Editing a nanobody against a DUF1064 domain-containing protein

The target is a DUF1064 domain-containing protein from Alphaproteobacteria: MTQQRMSAAEYRAGKSKIEKPRKFRNEPIVVDGRRYASKREAAYCEELIQLEKAGRIGGLELQKRFPLLGPTGEVICVYVADAAFFDHEQGRLRVIDVKGAPETEAFKLKRKMMRVLKGIEVEVVR

The starting nanobody, numbered sequentially along its chain, is: QVQLQESGGGLVQAGGSLRLSCAASGNTFRYYDMGWYRQAPGKEREFVAAITSIGITHYADSVKGRFTISRDNAKNTVYLQMNSLKPEDTAVYYCASIDSNYWGQGTQVTVSS

Modelled complex:
Amino acid sequence: MTQQRMSAAEYRAGKSKIEKPRKFRNEPIVVDGRRYASKREAAYCEELIQLEKAGRIGGLELQKRFPLLGPTGEVICVYVADAAFFDHEQGRLRVIDVKGAPETEAFKLKRKMMRVLKGIEVEVVR
Amino acid sequence: QVQLQESGGGLVQAGGSLRLSCAASGNTFRYYDMGWYRQAPGKEREFVAAITSIGITHYADSVKGRFTISRDNAKNTVYLQMNSLKPEDTAVYYCASIDSNYWGQGTQVTVSS
């Protein structure tokens, strides 16, 4: 029974289709069967996998979906982080977006919504 | 991984009250939005209430003023206080970790007329 379950991919496919400028295109890459949108994202996320194996972080989720709710509980949009995990040294959840290009206005808005609506500060890693 | 365990369901007369509880596991509970959904026989599951990590609450129109969602981050628990219950509130109630898309097993609430 698929009771209100939606994958992050289903949300992304239906909600955020943004044509990128040609000079900002990143080459997708596959590492150990995992697909990444760029080499920069792959390098960062593969390091996080090793940190989790070493016990330095916990609960690592890649492409983590964060639904952003409206006043009546409807989903307005979904922010998808490149990674989310609990940092054992800092004692807090960390939410990561890896950017190789300037932030879009849509991303800036979603980052603000994450802070205002959920109390989560998205960390941008370049 | 979040594991969710619901309790507090049962049979109650119309006009009565029930309080549902949902215990969550793990150390990331306080960062995630939590909610309650319900499914009556022959109907699709519907949204009831949600509470964000910072305590902002949301309610379906059909329950506003009668139901109150709350959370206790120290106990990793979400509550649904249901007052002025009506027969149409009869359903299986599910606790959900909205950000993680996990569901509990559900607890039956039956409101007799």

All structures and outcomes here are computational predictions, not measurements.

Benchmarked against the parent sequence, the Thr28Asp variant ranks far lower for predicted binding. Thr28, in the binder's CDR1, rests against target Phe86, whereas the aspartate variant has no reliable bound structure. A charged carboxylate is probably a poor partner for this nonpolar ring.

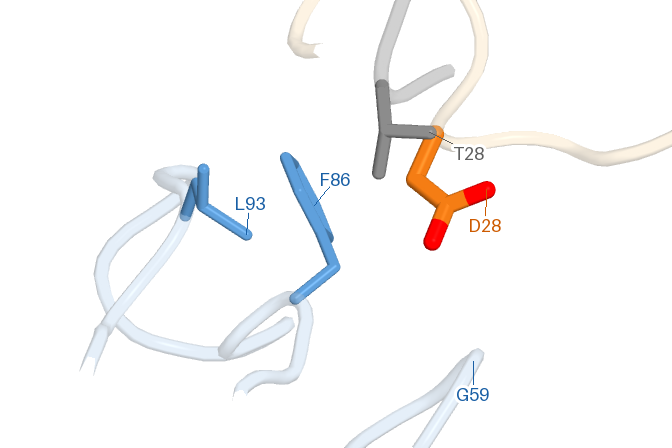
Thr28Asp near target Gly59, Phe86 and Leu93, with the old side chain gray, the new one orange and target residues blue. Each close-up shows one of several predicted models, with close polar atoms joined by dashes; the discussion ignores those that don't recur across predictions.

It seems that Ser53Tyr is strongly unfavorable to predicted binding. In CDR2, Ser53 forms a hydrogen bond to the backbone of target Lys118. With tyrosine, the binder cannot be placed with confidence. Tyrosine also has a hydroxyl, but carries it at the far end of a ring, presumably too far out to make the same bond.

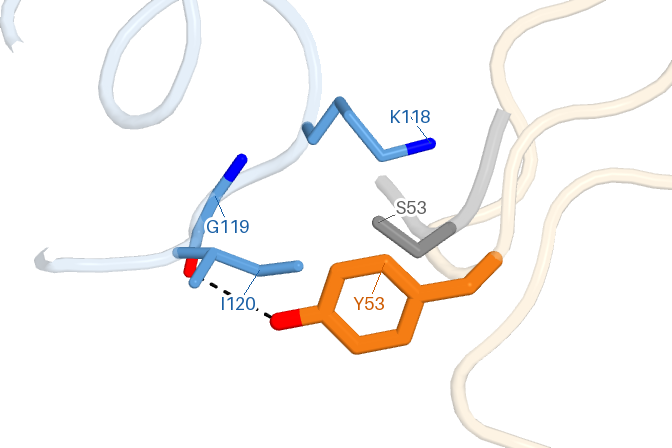
Ser53Tyr with target Lys118, Gly119 and Ile120.

In the model, Arg30Trp renders the binder much less sticky toward the target. Arg30 of CDR1 only grazes target Gly91, yet the variant yields no dependable complex. So light a contact does not explain the loss.

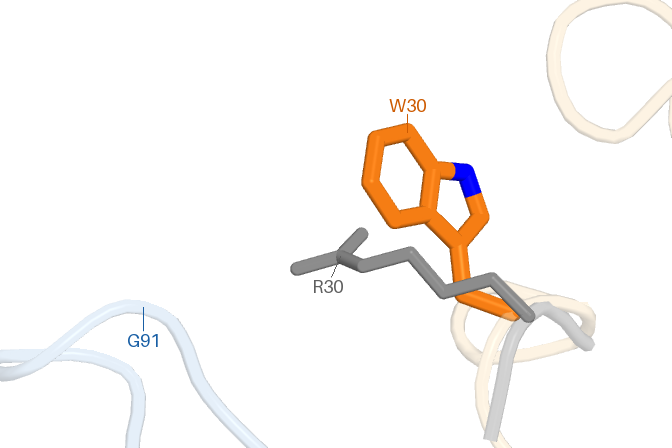
Arg30Trp, laid onto the parent's pose, near target Gly91.

The Asp33Ile variant's predicted engagement with the target fades sharply. Asp33, also in CDR1, forms a salt bridge with target Lys118, and the isoleucine variant finds no convincing binding mode. A hydrocarbon side chain cannot pair with the lysine's positive charge, which likely accounts for the loss.

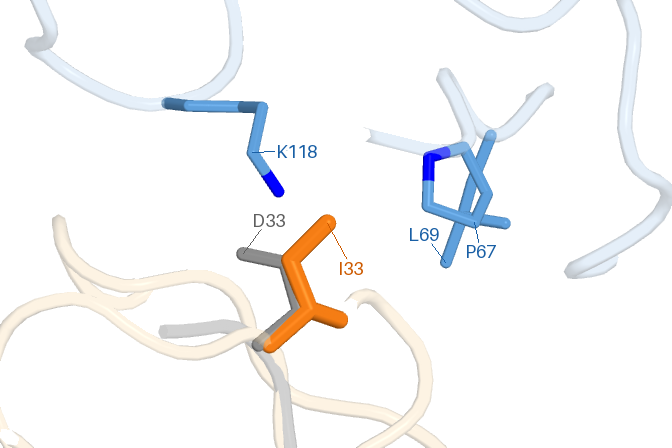
Asp33Ile, laid onto the parent's pose, with target Pro67, Leu69 and Lys118.

The Thr28Tyr variant brings a large loss in predicted affinity. The threonine's contact with target Phe86 again gives way to an uncertain structure. Since both a charged residue and a bulky aromatic one fare badly, the position may need threonine's compact, uncharged, branched shape.

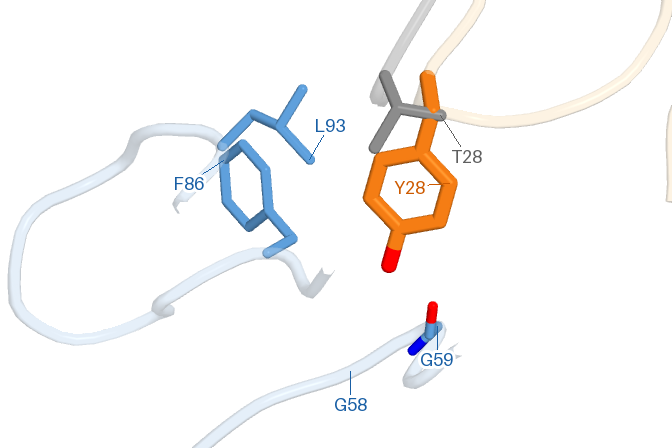
Thr28Tyr with target Gly58, Gly59, Phe86 and Leu93.

With Thr52Val installed, the nanobody is expected to be a far inferior binder. Thr52 in CDR2 just brushes target Leu117, and the valine variant has no trustworthy pose. The two side chains are almost the same shape, so the hydroxyl may matter, although the parent's contacts do not show why.

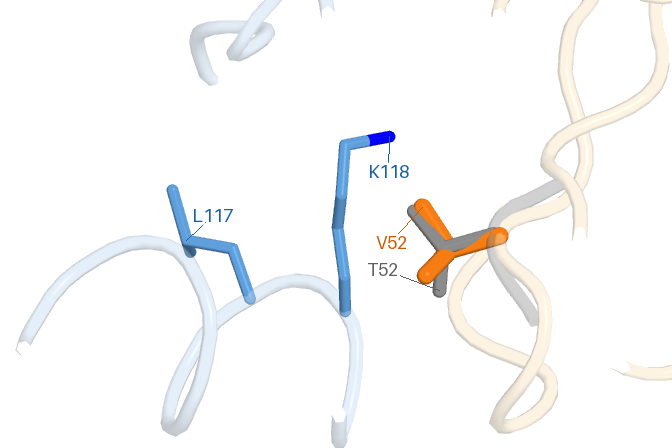
Thr52Val beside target Leu117 and Lys118.

Compared with the parent sequence, the Tyr59Gly variant ranks far higher for predicted binding. Tyr59, at the end of CDR2, makes only glancing contact with target Thr72, whereas the glycine forms a backbone-to-backbone hydrogen bond with target Pro71. Nearby, binder Thr52 now lies against target Leu117, while binder Ile54 gives up Leu117 and gains target Gly119. Glycine's flexibility and lack of a side chain may let the main chain settle against the target's loop. The edit is carried forward.

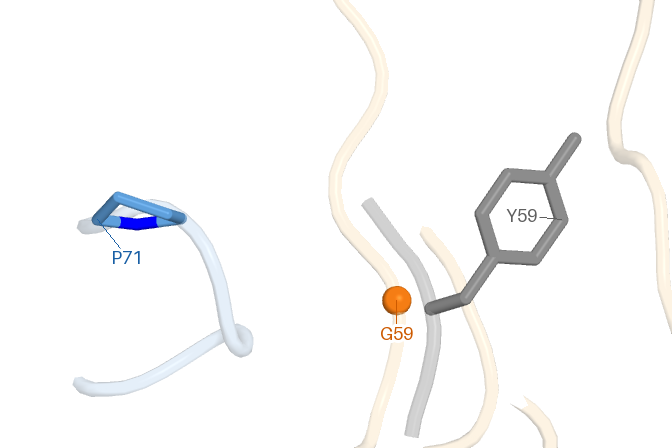
Tyr59Gly next to target Pro71.

Asn101Tyr, placed in this new parent sequence, appears favorable to predicted binding. Here Asn101 of CDR3 merely skims target Ser7 and Ala8. The tyrosine packs against target Met6, Arg65 and Pro67, and its backbone forms a hydrogen bond with that of Met6, though binder Ile98 loses contact with Pro67. A broad ring plausibly suits the nonpolar surfaces of methionine, proline and the arginine stem. This edit joins Tyr59Gly in the parent sequence.

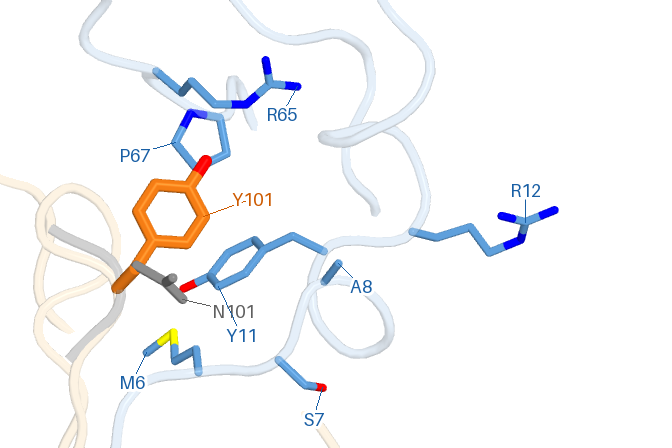
Asn101Tyr among target Met6, Ser7, Ala8, Tyr11, Arg12, Arg65 and Pro67.

Ser100Leu makes the modelled binder far less sticky toward the target. Ser100 in CDR3 sits at the fringe of target Lys64, and leucine makes only faint contact with target Glu61 and Lys64. Elsewhere, binder His58 stops packing against target Gly70. A greasy side chain may be ill suited to these charged neighbors, but such small contact changes hardly explain the size of the drop.

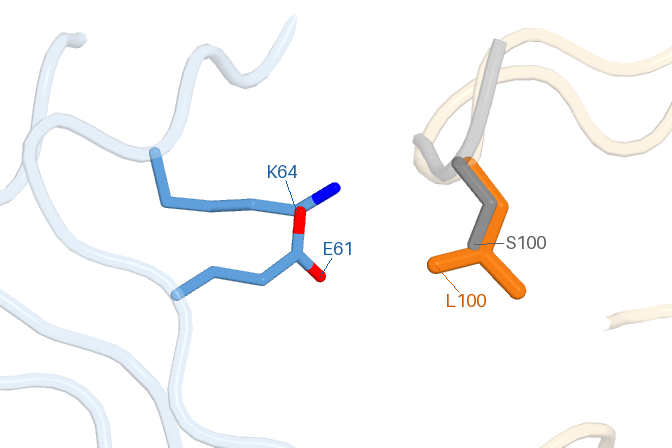
Ser100Leu near target Glu61 and Lys64.

For the Tyr101Thr variant, computed engagement with the target falls steeply. The parent's tyrosine has its backbone bond to target Met6 and covers Met6, Arg65 and Pro67, while threonine leaves the complex poorly defined. Like the original asparagine, threonine is probably too short to span this patch.

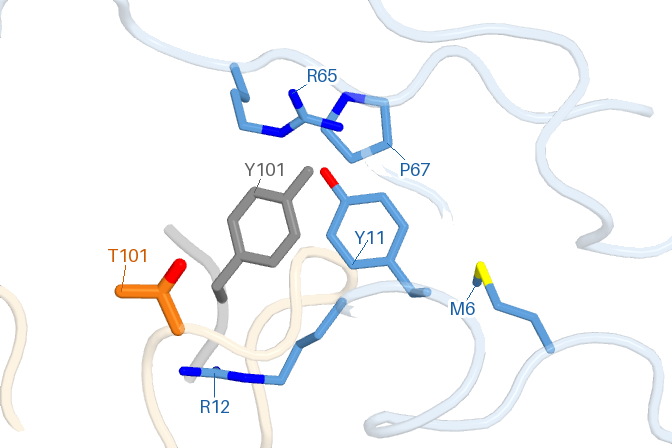
Tyr101Thr with target Met6, Tyr11, Arg12, Arg65 and Pro67.

The His58Ala variant gives a gain in predicted affinity. His58 in CDR2 lies against target Leu69, Gly70 and Pro71 and forms a hydrogen bond to the Gly70 backbone. Alanine keeps only the contact with Pro71. Farther away, the binder's framework residue Trp103 gains packing on target Arg5 and a hydrogen bond to its backbone. Removing the ring may let the whole binder seat more comfortably, so a residue with several contacts is not necessarily the best choice. The parent sequence takes on this edit too.

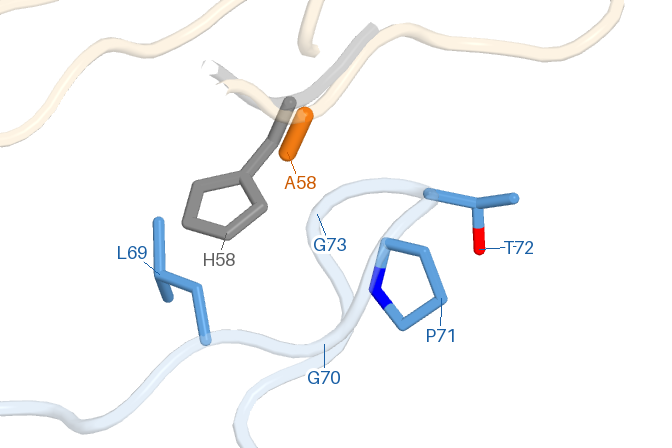
His58Ala along target Leu69, Gly70, Pro71, Thr72 and Gly73.

With Asp99Tyr in place, the nanobody is predicted to be a much poorer binder. Asp99 in CDR3 forms a salt bridge with target Lys118, packs against target Phe66 and uses its backbone to hydrogen bond with target Lys64. No credible complex emerges with tyrosine. As at binder position 33, losing an acidic partner of Lys118 is a likely cause, and the added bulk may contribute.

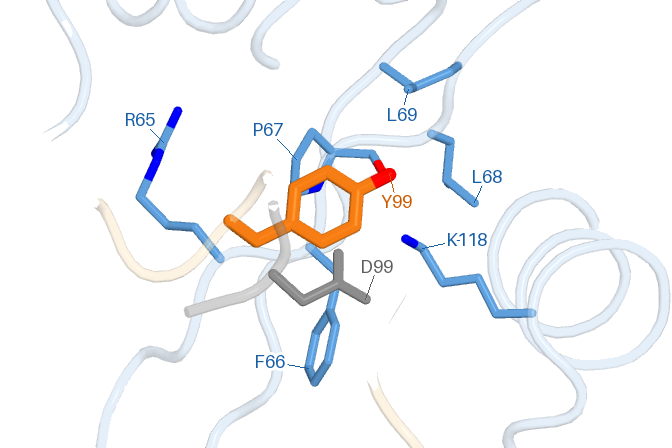
Asp99Tyr, laid onto the parent's pose, with target Arg65, Phe66, Pro67, Leu68, Leu69 and Lys118.

Set against the parent sequence, the Tyr32Leu variant ranks far lower for predicted binding. Tyr32 of CDR1 leans on target Phe66 and Leu93, but leucine holds no consistent contact with the target. Binder Asn27 also loses target Phe86, and binder Trp103 loses its bond to target Arg5. New contacts, from binder Leu4 to target Gln3 and from binder Ile98 to target Pro67, do not compensate. Being hydrophobic is apparently not enough here, and the ring's reach and flat face seem to be needed.

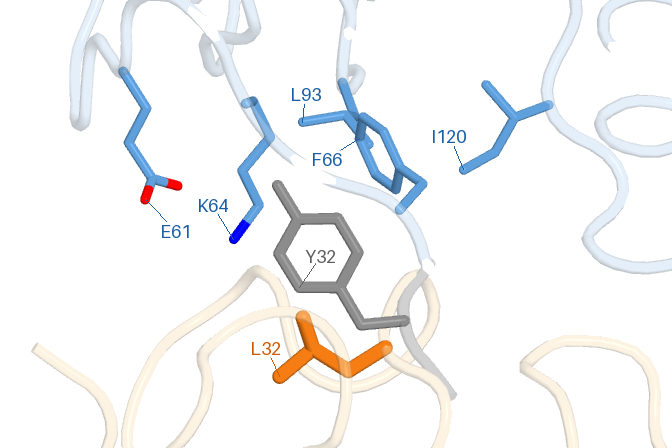
Tyr32Leu with target Glu61, Lys64, Phe66, Leu93 and Ile120.

Ile98Lys appears highly unfavorable to modelled binding. Ile98 in CDR3 nestles against target Met6, and the lysine variant has no well-supported pose. The edit puts a positive charge where a nonpolar contact was, which probably carries a cost in shedding water with no evident acidic partner to repay it.

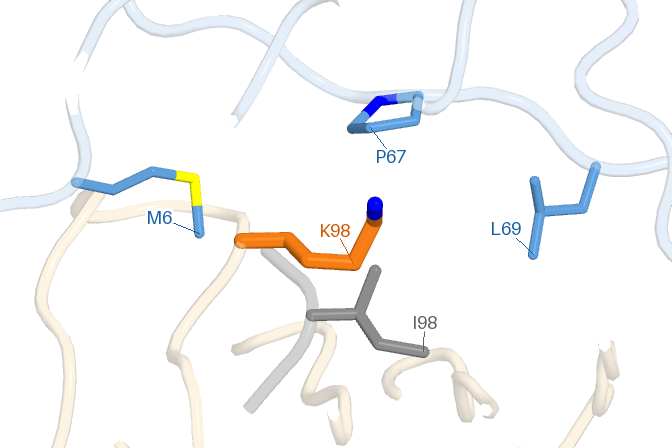
Ile98Lys with target Met6, Pro67 and Leu69.

In the prediction, Tyr101Phe leaves the binder about as sticky toward the target as before. Phenylalanine covers the same target residues, Met6, Arg65 and Pro67, and shows the backbone bond to Met6 seen earlier with tyrosine. Binder Gln3 and Leu4 gain contacts with the target's Gln3, while binder Trp103 lets go of target Arg5. This suggests that the ring does the work and the hydroxyl is dispensable. The parent sequence keeps tyrosine.

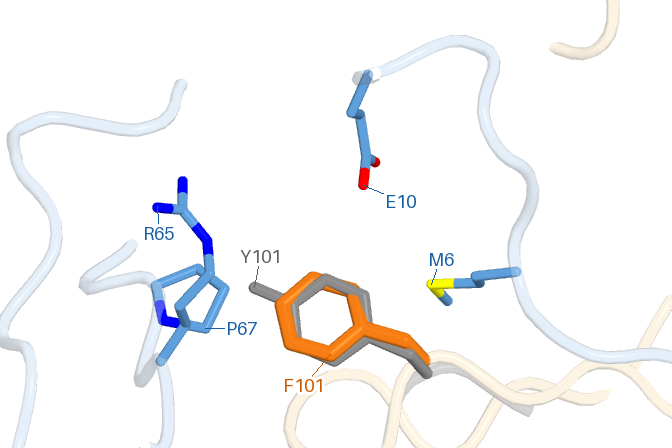
Tyr101Phe with target Met6, Glu10, Arg65 and Pro67.

The Ser97His variant's predicted engagement with the target remains roughly steady. Both serine and histidine at this CDR3 position make only marginal contact with target Met6. Binder Leu4 gains a hydrogen bond to target Gln3 and binder Trp103 gains one to target Glu10, while binder Asn27 loses target Phe86. The side chain seems to contribute little directly, and the edit is not retained.

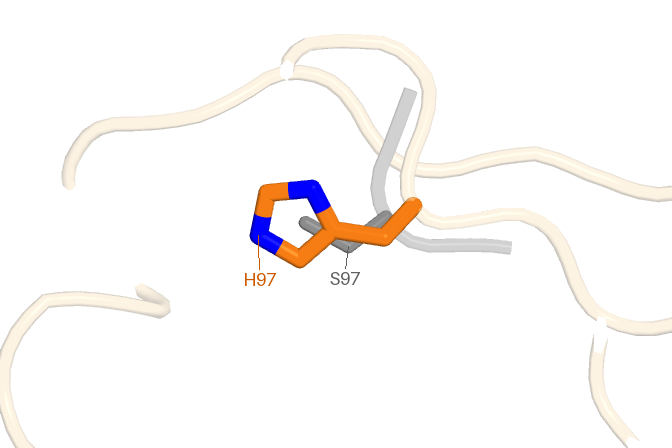
Ser97His, with no target residue close enough to be drawn.

The best design overall combines His58Ala, Tyr59Gly and Asn101Tyr. It has a confidently modelled interface and is predicted to bind far better than the starting nanobody.

Its sequence is: QVQLQESGGGLVQAGGSLRLSCAASGNTFRYYDMGWYRQAPGKEREFVAAITSIGITAGADSVKGRFTISRDNAKNTVYLQMNSLKPEDTAVYYCASIDSYYWGQGTQVTVSS

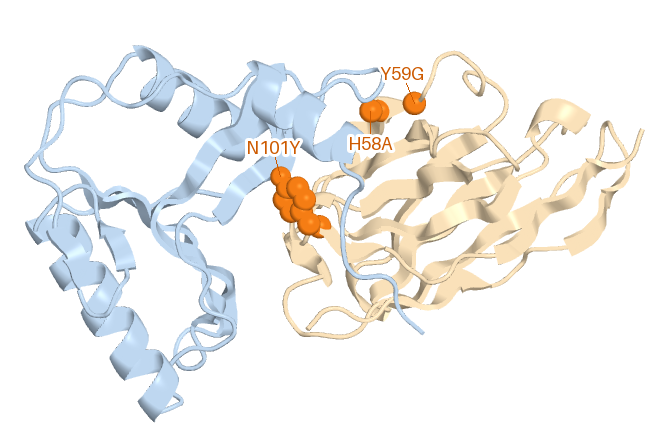
The whole final complex, with the target pale blue, the binder pale orange and the side chains that differ from the start as orange spheres.

The predictions favor a binder that surrounds target Lys118 with polar partners. Binder Asp33 and Asp99 supply negative charge, and the small Ser53 bonds to the lysine's backbone. Binder Thr52 bonds to the backbone of neighboring Leu117 in the final model, which may be why it is preferred to valine. Against the target's loop around Pro71, small residues are favored, with alanine at binder position 58 and glycine at 59.

The target's nonpolar patches call for matching shapes. The models favor an aromatic ring at binder position 101, either tyrosine or phenylalanine, over target Met6, Arg65 and Pro67. They also favor binder Tyr32 against target Phe66 and Leu93, nonpolar Ile98 against target Met6, and compact Thr28 against target Phe86.

The changes to avoid, by these predictions, are removing either aspartate's charge, introducing charge at binder positions 28 or 98, adding bulk at 28 or 53, and dropping the rings at 32 or 101. Binder Arg30 and Ser100 are also best kept, since even lightly contacting residues can be costly to replace.